# Reading a minibinder's interface, edit by edit

The target is the putative L-lactate dehydrogenase operon regulatory protein.

Target sequence: MSAVDKAFHGLRHMIATGRLGAGERIPPEADLCEELGVSRGSLREAVRMLAALGVIEPRHGSGTYVSPLRPEDLIGSLSLTLQLLPLPGLLEVYEIRRVLEAHVAAKAAARATPGTLATLFSLIEAMEATEDPTEASELDHRFHAEIAAAGGNPTLASLLAVFRARSRKYQVFTLPEGPELRRRSDADHRVLATAIADRDPGAAAGAAEAHVAQTERWLRALMPPVEEDPLTDDAEAHGKDGTA

Starting binder sequence: MTDAERVIEALLKILNRSGKAGSEEAFRIVYAILRVLDPELTPEETVDAADRHVEEFMERARQ

Structure prediction before any mutation:
Amino acid sequence: MSAVDKAFHGLRHMIATGRLGAGERIPPEADLCEELGVSRGSLREAVRMLAALGVIEPRHGSGTYVSPLRPEDLIGSLSLTLQLLPLPGLLEVYEIRRVLEAHVAAKAAARATPGTLATLFSLIEAMEATEDPTEASELDHRFHAEIAAAGGNPTLASLLAVFRARSRKYQVFTLPEGPELRRRSDADHRVLATAIADRDPGAAAGAAEAHVAQTERWLRALMPPVEEDPLTDDAEAHGKDGTA
Amino acid sequence: MTDAERVIEALLKILNRSGKAGSEEAFRIVYAILRVLDPELTPEETVDAADRHVEEFMERARQ
Repeated sequence: MSAVDKAFHGLRHMIATGRLGAGERIPPEADLCEELGVSRGSLREAVRMLAALGVIEPRHGSGTYVSPLRPEDLIGSLSLTLQLLPLPGLLEVYEIRRVLEAHVAAKAAARATPGTLATLFSLIEAMEATEDPTEASELDHRFHAEIAAAGGNPTLASLLAVFRARSRKYQVFTLPEGPELRRRSDADHRVLATAIADRDPGAAAGAAEAHVAQTERWLRALMPPVEEDPLTDDAEAHGKDGTA
Repeated sequence: MTDAERVIEALLKILNRSGKAGSEEAFRIVYAILRVLDPELTPEETVDAADRHVEEFMERARQ
């Protein structure tokens, strides 16, 4: 392994592990060379490579900094890609959501404040009361966003928000089956919030997974079979709550 | 397949549609997912695992 490779991977490891945090100034070369066991020349080359990749960035007159991993930066590129997904890509979104929603629900069960719990039940009551599908969709988004935020990982919460937004473009609640699907979704929300309030991480994870899986099952049953994907033109006409 | 492997494969397929599956952004997201779903790995092992996932996906995608 070359000294430049050693410097590159070592610095990347420090950044990836959080020893050098987003927005933080890179330490003096002498300190980095000593820690990484490399020459100044090798370190400078590794720094140039990471800068070219956008991992670190020079700031005029201020030094070189670890690039921030901002939610906007993470969301922008991924959100556009998700808007254009055909059905096979959407099913992969549900696979991701199933796993990650269960994880954040378990964390929320351990971490949620009394204020968060009150907000969750208030949102459930509002969702059950409204007859407006658009309002129901917005309340559903806020409900799941509150759970994800309570999980304590902002990057993960941002990712889930993006994946959930793509799923919302399907309008399953406007179909003939819609009233039944909505009643089931409202019941799922109450099971999930109750598990969180009970401080039961396993039950919260299970409830979140089941809820997302049920939504995926409805989409598979109510949409064309997945084989070759023509562009889908009617599923994105109106943002309607078909998400978890 | 483990939960982490399923999530990472699905994510990389999505990113590949925009040509970003081999990007540093993809690496950072895969790393974050592994920290959450496979926390028994050390941070150094997680970097190596994230690199391996991206490299193996890109190799298959070129086939």

Every structure and outcome here reflects a computer model's view of the interface, and none is a laboratory measurement.

## Candidate 1: glutamate 24 to tyrosine

With the starting binder as our reference, how is binding affected by changing its glutamate 24 to tyrosine?

Result: Hardly at all, by prediction. In the binder's second helix, Glu24 forms a salt bridge with the target's Arg12. Tyrosine gives that up and rests against the target's Val55, so a nonpolar contact may be compensating for a charged one. The reference stays.

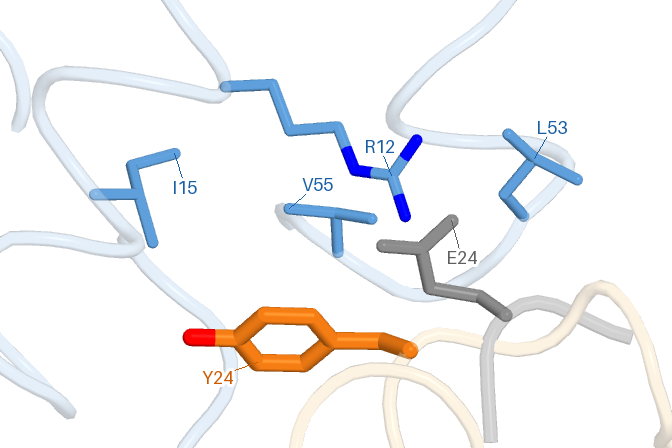
Glutamate 24 to tyrosine, with the old side chain gray, the new one orange, and the target's Arg12, Ile15, Leu53 and Val55 blue. Here and below, any dashes link polar atoms that lie close in one sampled model; a bond that most other predictions lack is treated as absent in the text.

## Candidate 2: leucine 37 to tryptophan

If you try leucine 37 to tryptophan in the binder, what do you anticipate?

Result: A predicted decline. Leu37, in the second helix, sits against the target's Leu100. Tryptophan reaches the target's Val99 and His103 as well, and the binder's Ile14 and Glu25 gain contacts. The added contacts don't explain a decline, though the large ring may fit less comfortably. We keep leucine.

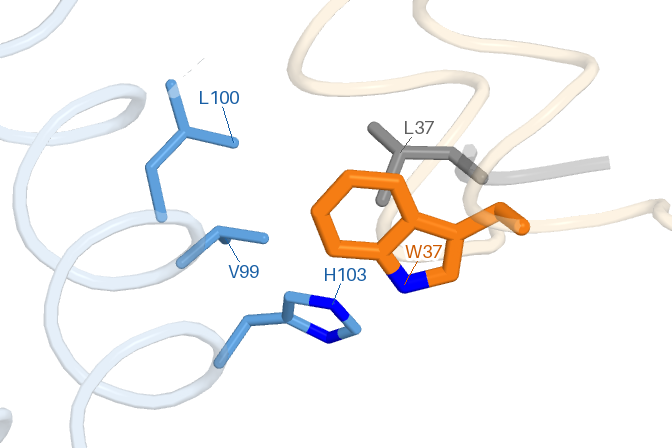
Leucine 37 to tryptophan, beside the target's Val99, Leu100 and His103.

## Candidate 3: arginine 6 to asparagine, valine 47 to asparagine

Take arginine 6 to asparagine together with valine 47 to asparagine: better binder, worse binder, or equivalent?

Result: A far worse binder, as modelled. In the first helix, Arg6 pairs with the target's Glu95, despite the like charge of the target's Arg98 nearby; asparagine makes no lasting contact. In the third helix, Val47 leans on the target's His13, which asparagine only grazes. The binder's Lys13 also leaves the target's Glu92. The lost salt bridge is a plausible cause, but the edits come together, and neither is kept.

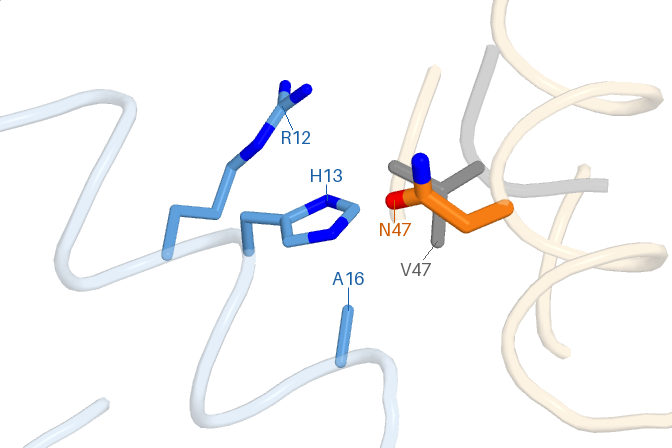
Valine 47 to asparagine, near the target's Arg12, His13 and Ala16.

## Candidate 4: arginine 28 to tyrosine

After arginine 28 to tyrosine, does the binder hold the target more or less avidly?

Result: Apparently neither; predicted binding looks unchanged. Arg28, in the second helix, just brushes the target's Val55, whereas tyrosine settles against both Val55 and Leu74. A ring suits such nonpolar neighbours, yet the added packing brings no clear benefit, and arginine stays.

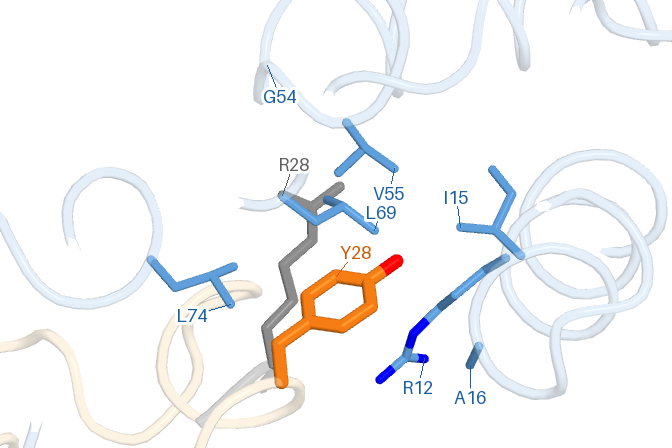
Arginine 28 to tyrosine, with target residues including Val55, Leu69 and Leu74.

## Candidate 5: leucine 15 to tryptophan, glutamate 24 to aspartate

Does leucine 15 to tryptophan, combined with glutamate 24 to aspartate, damage binding?

Result: It does; computed binding suffers. Position 15, in the first helix, only skims the target's Leu78 with either side chain. The binder's Asp24 preserves the salt bridge to the target's Arg12 and adds contact with its Leu53. These contacts offer no clear cause, and both edits are dropped.

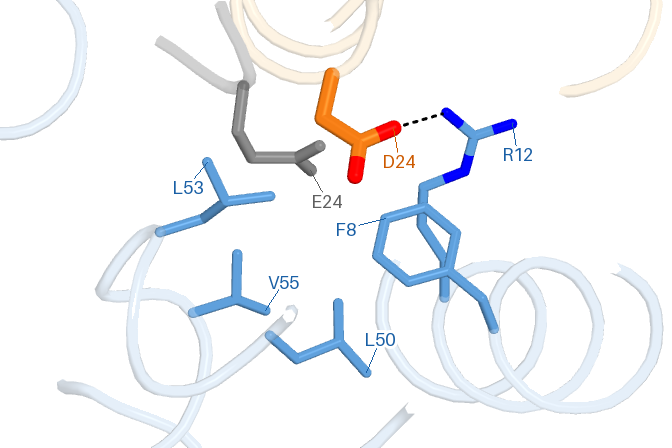
Glutamate 24 to aspartate, with target residues including Arg12, Leu53 and Val55.

## Candidate 6: leucine 37 to glutamine

How does binding respond to changing the binder's leucine 37 to glutamine?

Result: Very negatively, in the prediction. Leucine covers the target's Leu100, but with glutamine the binder cannot be placed reliably, so we have no new contacts to read. Since tryptophan also falls short, this site probably prefers a side chain that is both nonpolar and moderate in size. Leucine remains.

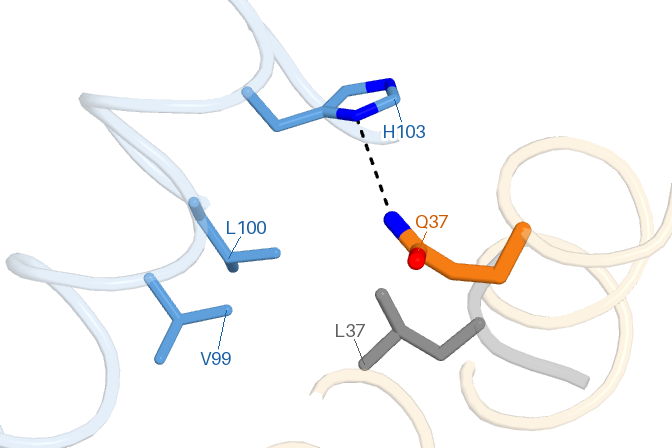
Leucine 37 to glutamine, with the target's Val99, Leu100 and His103.

## Candidate 7: isoleucine 14 to serine

What would you expect from isoleucine 14 to serine in the binder?

Result: A steep decline in predicted binding. From the first helix, Ile14 nestles among the target's Leu82, Leu85, Glu92 and Val93. With serine, no dependable bound arrangement emerges. A small polar group presumably cannot fill this largely greasy patch, and we retain isoleucine.

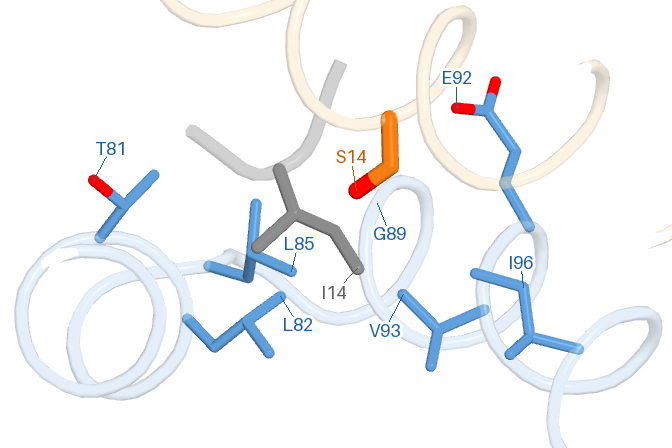
Isoleucine 14 to serine, with target residues including Leu82, Leu85, Glu92 and Val93.

## Candidate 8: alanine 32 to methionine

Consider alanine 32 to methionine: is the binder better, worse, or equivalent?

Result: Far better, by prediction. Ala32, in the second helix, has no consistent contact, while methionine reaches the target's Ile75 and Thr155. Its long, flexible, nonpolar chain probably fills space that alanine leaves empty.

Elsewhere, the binder's Arg6 gains a salt bridge to the target's Glu209, its Arg17 meets the target's Gly89, and its Lys20 hydrogen bonds to the target's Thr81. This candidate becomes the reference.

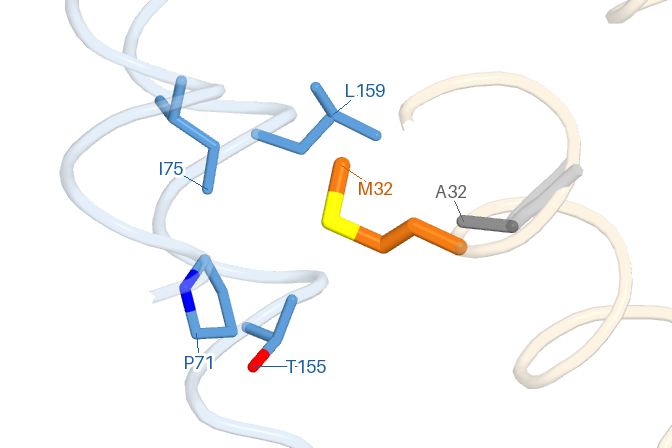
Alanine 32 to methionine, among the target's Pro71, Ile75, Thr155 and Leu159.

## Candidate 9: phenylalanine 27 to aspartate, glutamate 44 to threonine

After phenylalanine 27 to aspartate and glutamate 44 to threonine, does the binder attach more or less avidly?

Result: Less avidly, the model suggests. Phe27, in the second helix, lies against the target's Arg12 and Ala16, and Glu44, in the third, against its His13 and Thr17. Neither replacement holds a contact, and the binder's Arg6 and Arg17 lose partners too. Removing the ring may matter, but we cannot separate the edits. Neither goes forward.

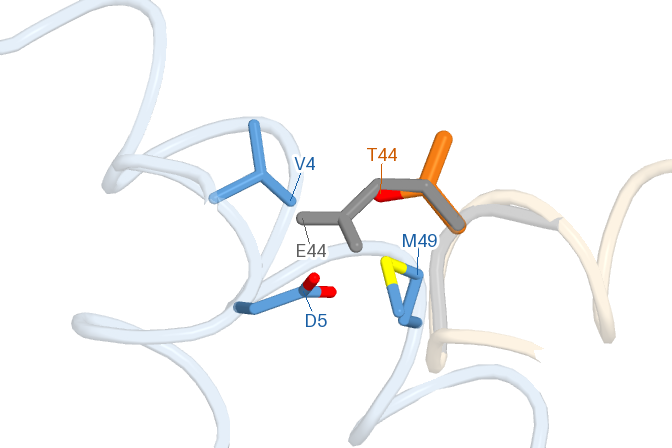
Glutamate 44 to threonine, with the old binder laid onto the new pose and the target's Val4, Asp5 and Met49 drawn.

## Candidate 10: glutamate 24 to leucine, methionine 32 to glutamate

Is binding harmed by glutamate 24 to leucine together with methionine 32 to glutamate?

Result: It is; predicted binding suffers badly. The binder's Leu24 still touches the target's Val55 but cannot form the salt bridge with its Arg12. The binder's Glu32 retains the target's Thr155 and loses Ile75. Other contacts rearrange, and the bridge from the binder's Arg6 to the target's Glu209 breaks. Putting a charge where methionine fits is probably costly, though either edit may contribute. The reference stands.

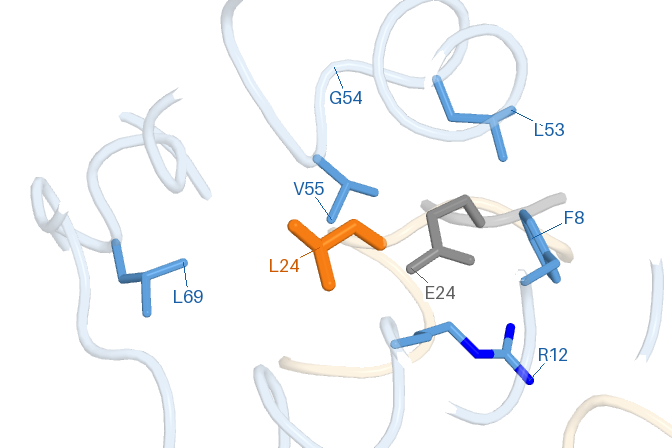
Glutamate 24 to leucine, with target residues including Arg12, Leu53 and Val55.

## Candidate 11: leucine 11 to phenylalanine

How is binding affected by leucine 11 to phenylalanine?

Result: Negatively, as computed. Leu11, in the binder's first helix, scarcely reaches the target's Leu78, Ile96 and Phe163. Phenylalanine presses against them, but the binder's Arg6 and Ile29 lose the target's Glu209 and Leu78, respectively. The ring may gain its contacts by nudging other parts out of place. Leucine stays.

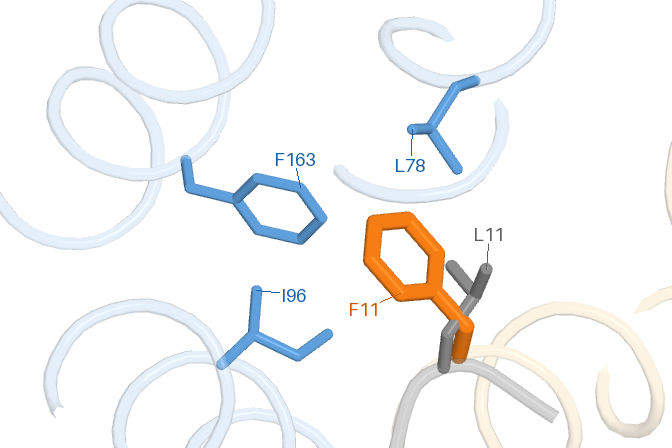
Leucine 11 to phenylalanine, facing the target's Leu78, Ile96 and Phe163.

## Candidate 12: valine 47 to serine

If you try valine 47 to serine in the binder, what outcome do you foresee?

Result: Essentially no predicted change. Serine maintains valine's contact with the target's His13 and adds a hydrogen bond to it, while the binder's Arg17 slips off the target's Pro88. This tolerance hints that losing Arg6 matters more in candidate 3, although asparagine need not behave like serine. We keep valine.

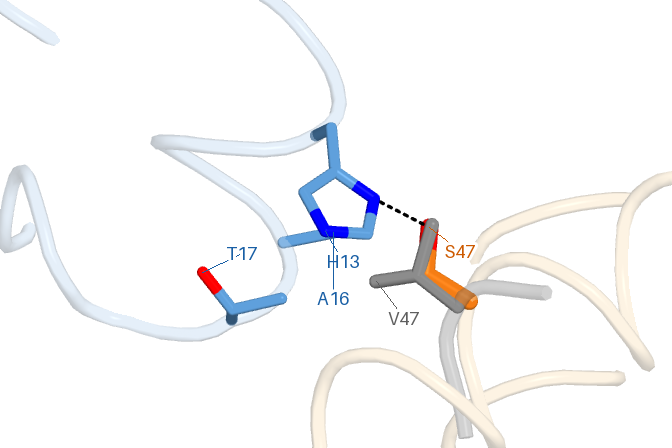
Valine 47 to serine, beside the target's His13, Ala16 and Thr17.

## Candidate 13: glutamate 24 to leucine, arginine 28 to tyrosine

Weigh glutamate 24 to leucine plus arginine 28 to tyrosine: better binder, worse binder, or equivalent?

Result: A worse binder, in the model. Leucine keeps the target's Val55 but forfeits the packing and salt bridge with its Arg12. Tyrosine touches the target's Leu74, as arginine does, and adds Leu69. The lost charge pair is a suspect, but candidate 1 loses it without evident cost, so the cause remains open. Neither edit is kept.

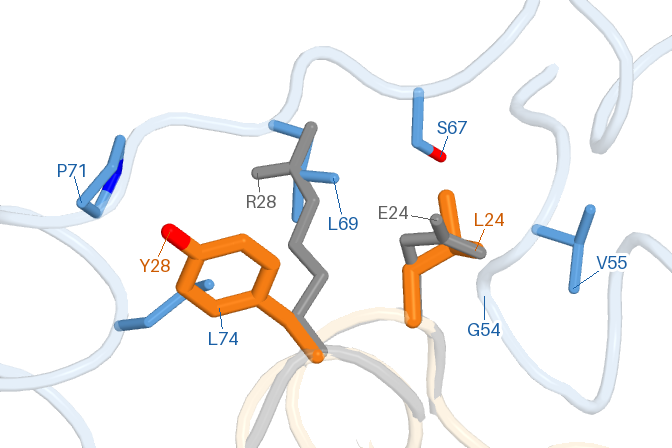
Glutamate 24 to leucine and arginine 28 to tyrosine, with the old binder laid onto the new pose near the target's Val55, Leu69 and Leu74.

## Candidate 14: tyrosine 31 to lysine

After tyrosine 31 to lysine, does the binder grip more or less avidly?

Result: More avidly, according to the prediction. Tyr31, in the second helix, hydrogen bonds to the backbone of the target's Ala16 in the starting design but hardly meets it in the reference. Lysine makes that bond, perhaps because its flexible chain positions a donor more easily. The binder's Ile29 also gains the target's Leu74. This is our new reference.

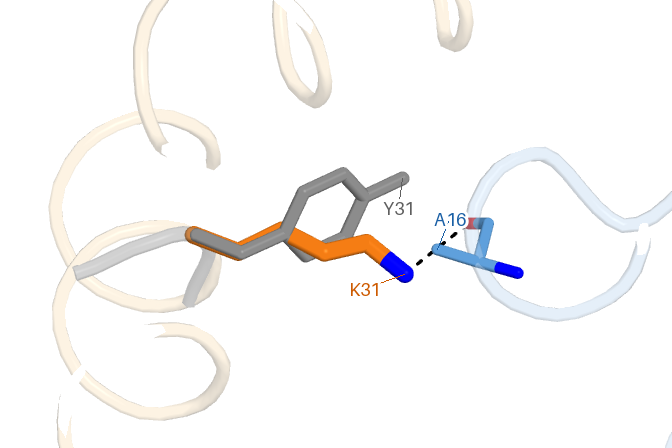
Tyrosine 31 to lysine, next to the target's Ala16.

## Candidate 15: arginine 17 to tyrosine, isoleucine 29 to leucine

Does arginine 17 to tyrosine, along with isoleucine 29 to leucine, damage binding?

Result: It doesn't; predicted binding improves. In the first helix, Arg17 touches the target's Pro88 and Gly89 and forms a salt bridge with its Glu92. Tyrosine instead lies across the target's Leu85, Pro86 and Gly89, a surface that plausibly suits a flat ring. In the second helix, Leu29 meets the target's Leu74 and Leu78 just as isoleucine does, while Glu24 loses its packing against the target's Arg12. Neither edit can take sole credit, and both enter the reference.

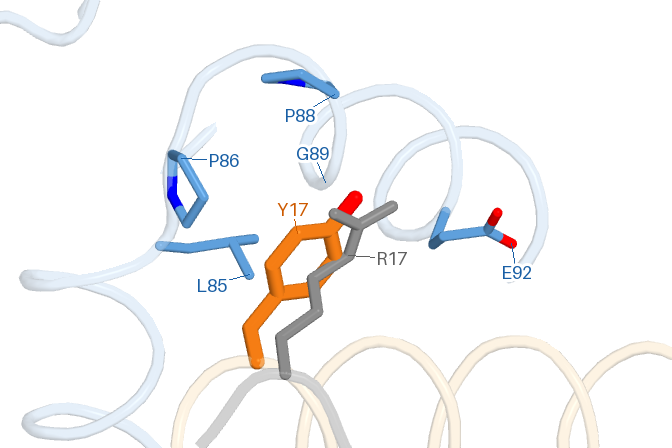
Arginine 17 to tyrosine, with the target's Leu85, Pro86, Pro88, Gly89 and Glu92.

## Candidate 16: leucine 15 to arginine

How does leucine 15 to arginine affect binding?

Result: Very negatively, as modelled. The binder's Leu15 lies at the fringe of the target's Leu78 and Thr81. Arginine leans on Thr81 and hydrogen bonds to it, and contacts appear elsewhere, but the binder's Tyr17 loses the target's Leu85, Pro86 and Gly89. The longer, charged side chain may disturb how the first helix sits. We keep leucine.

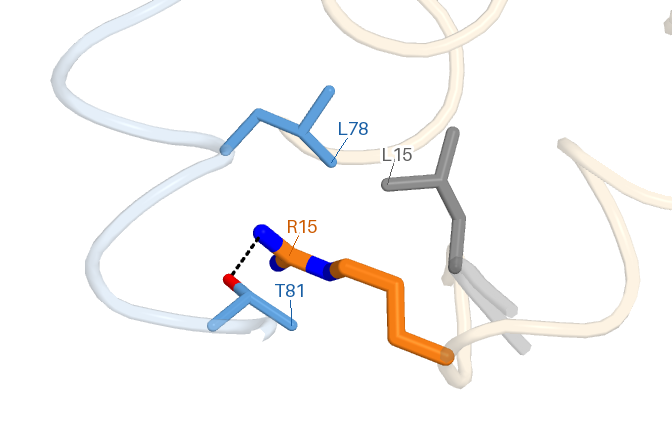
Leucine 15 to arginine, near the target's Leu78 and Thr81.

## Candidate 17: glutamate 44 to glutamine

What do you anticipate from glutamate 44 to glutamine in the binder?

Result: Essentially no change in computed binding. Glutamate only brushes the target's His13 and Thr17 in this reference, while glutamine hydrogen bonds to His13. Such a bond may do little more than replace one with water. The reference is unchanged.

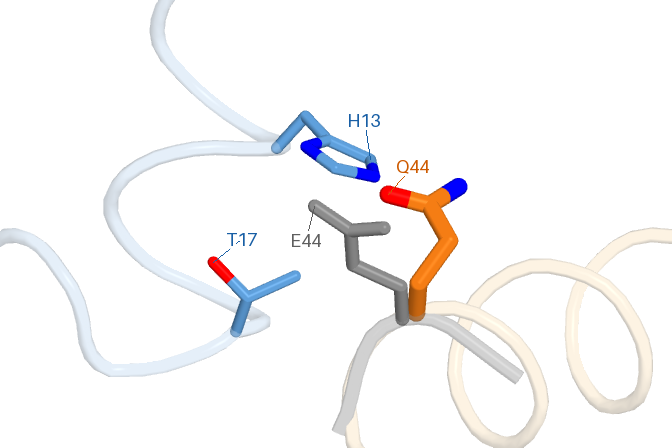
Glutamate 44 to glutamine, beside the target's His13 and Thr17.

## What does this target want from a binder?

The best design overall is candidate 15, predicted to bind far better than the start. It carries alanine 32 to methionine, tyrosine 31 to lysine, arginine 17 to tyrosine and isoleucine 29 to leucine.

Final binder sequence: MTDAERVIEALLKILNYSGKAGSEEAFRLVKMILRVLDPELTPEETVDAADRHVEEFMERARQ

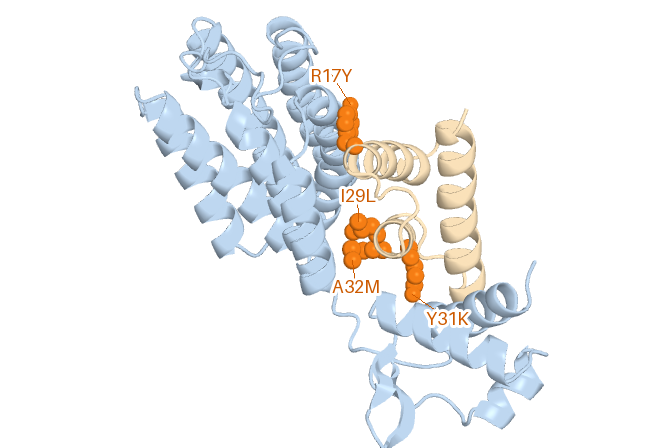
The whole final complex, with the target pale blue, the binder pale orange, and side chains that differ from the start as orange spheres.

The predictions chiefly favor well-fitted nonpolar side chains on the binder: Ile14 among the target's Leu82, Leu85 and Val93; Met32 against the target's Pro71, Leu74 and Thr155; and Leu37 against the target's Leu100 and His103. The binder's Tyr17 and Leu29 are favored as a pair, covering the target's loop at Leu85 and Pro86 and its helix at Leu74 and Leu78.

Around these, the predictions favor a flexible hydrogen bond donor, Lys31, for the backbone of the target's Ala16. They also support keeping the binder's positive Arg6 near the target's Glu95 and Glu209, and its aromatic Phe27 against the target's Arg12 and Ala16, though that evidence comes from paired edits. Binder positions 24, 28, 44 and 47 each tolerate the one replacement tried there alone.

The predictions disfavor serine at binder position 14, glutamine or tryptophan at 37, extra bulk at 11, arginine at 15 and, less certainly, a negative charge at 32. Across these positions, they favor side chains that match the space and chemistry of the site over ones that simply touch more of the target.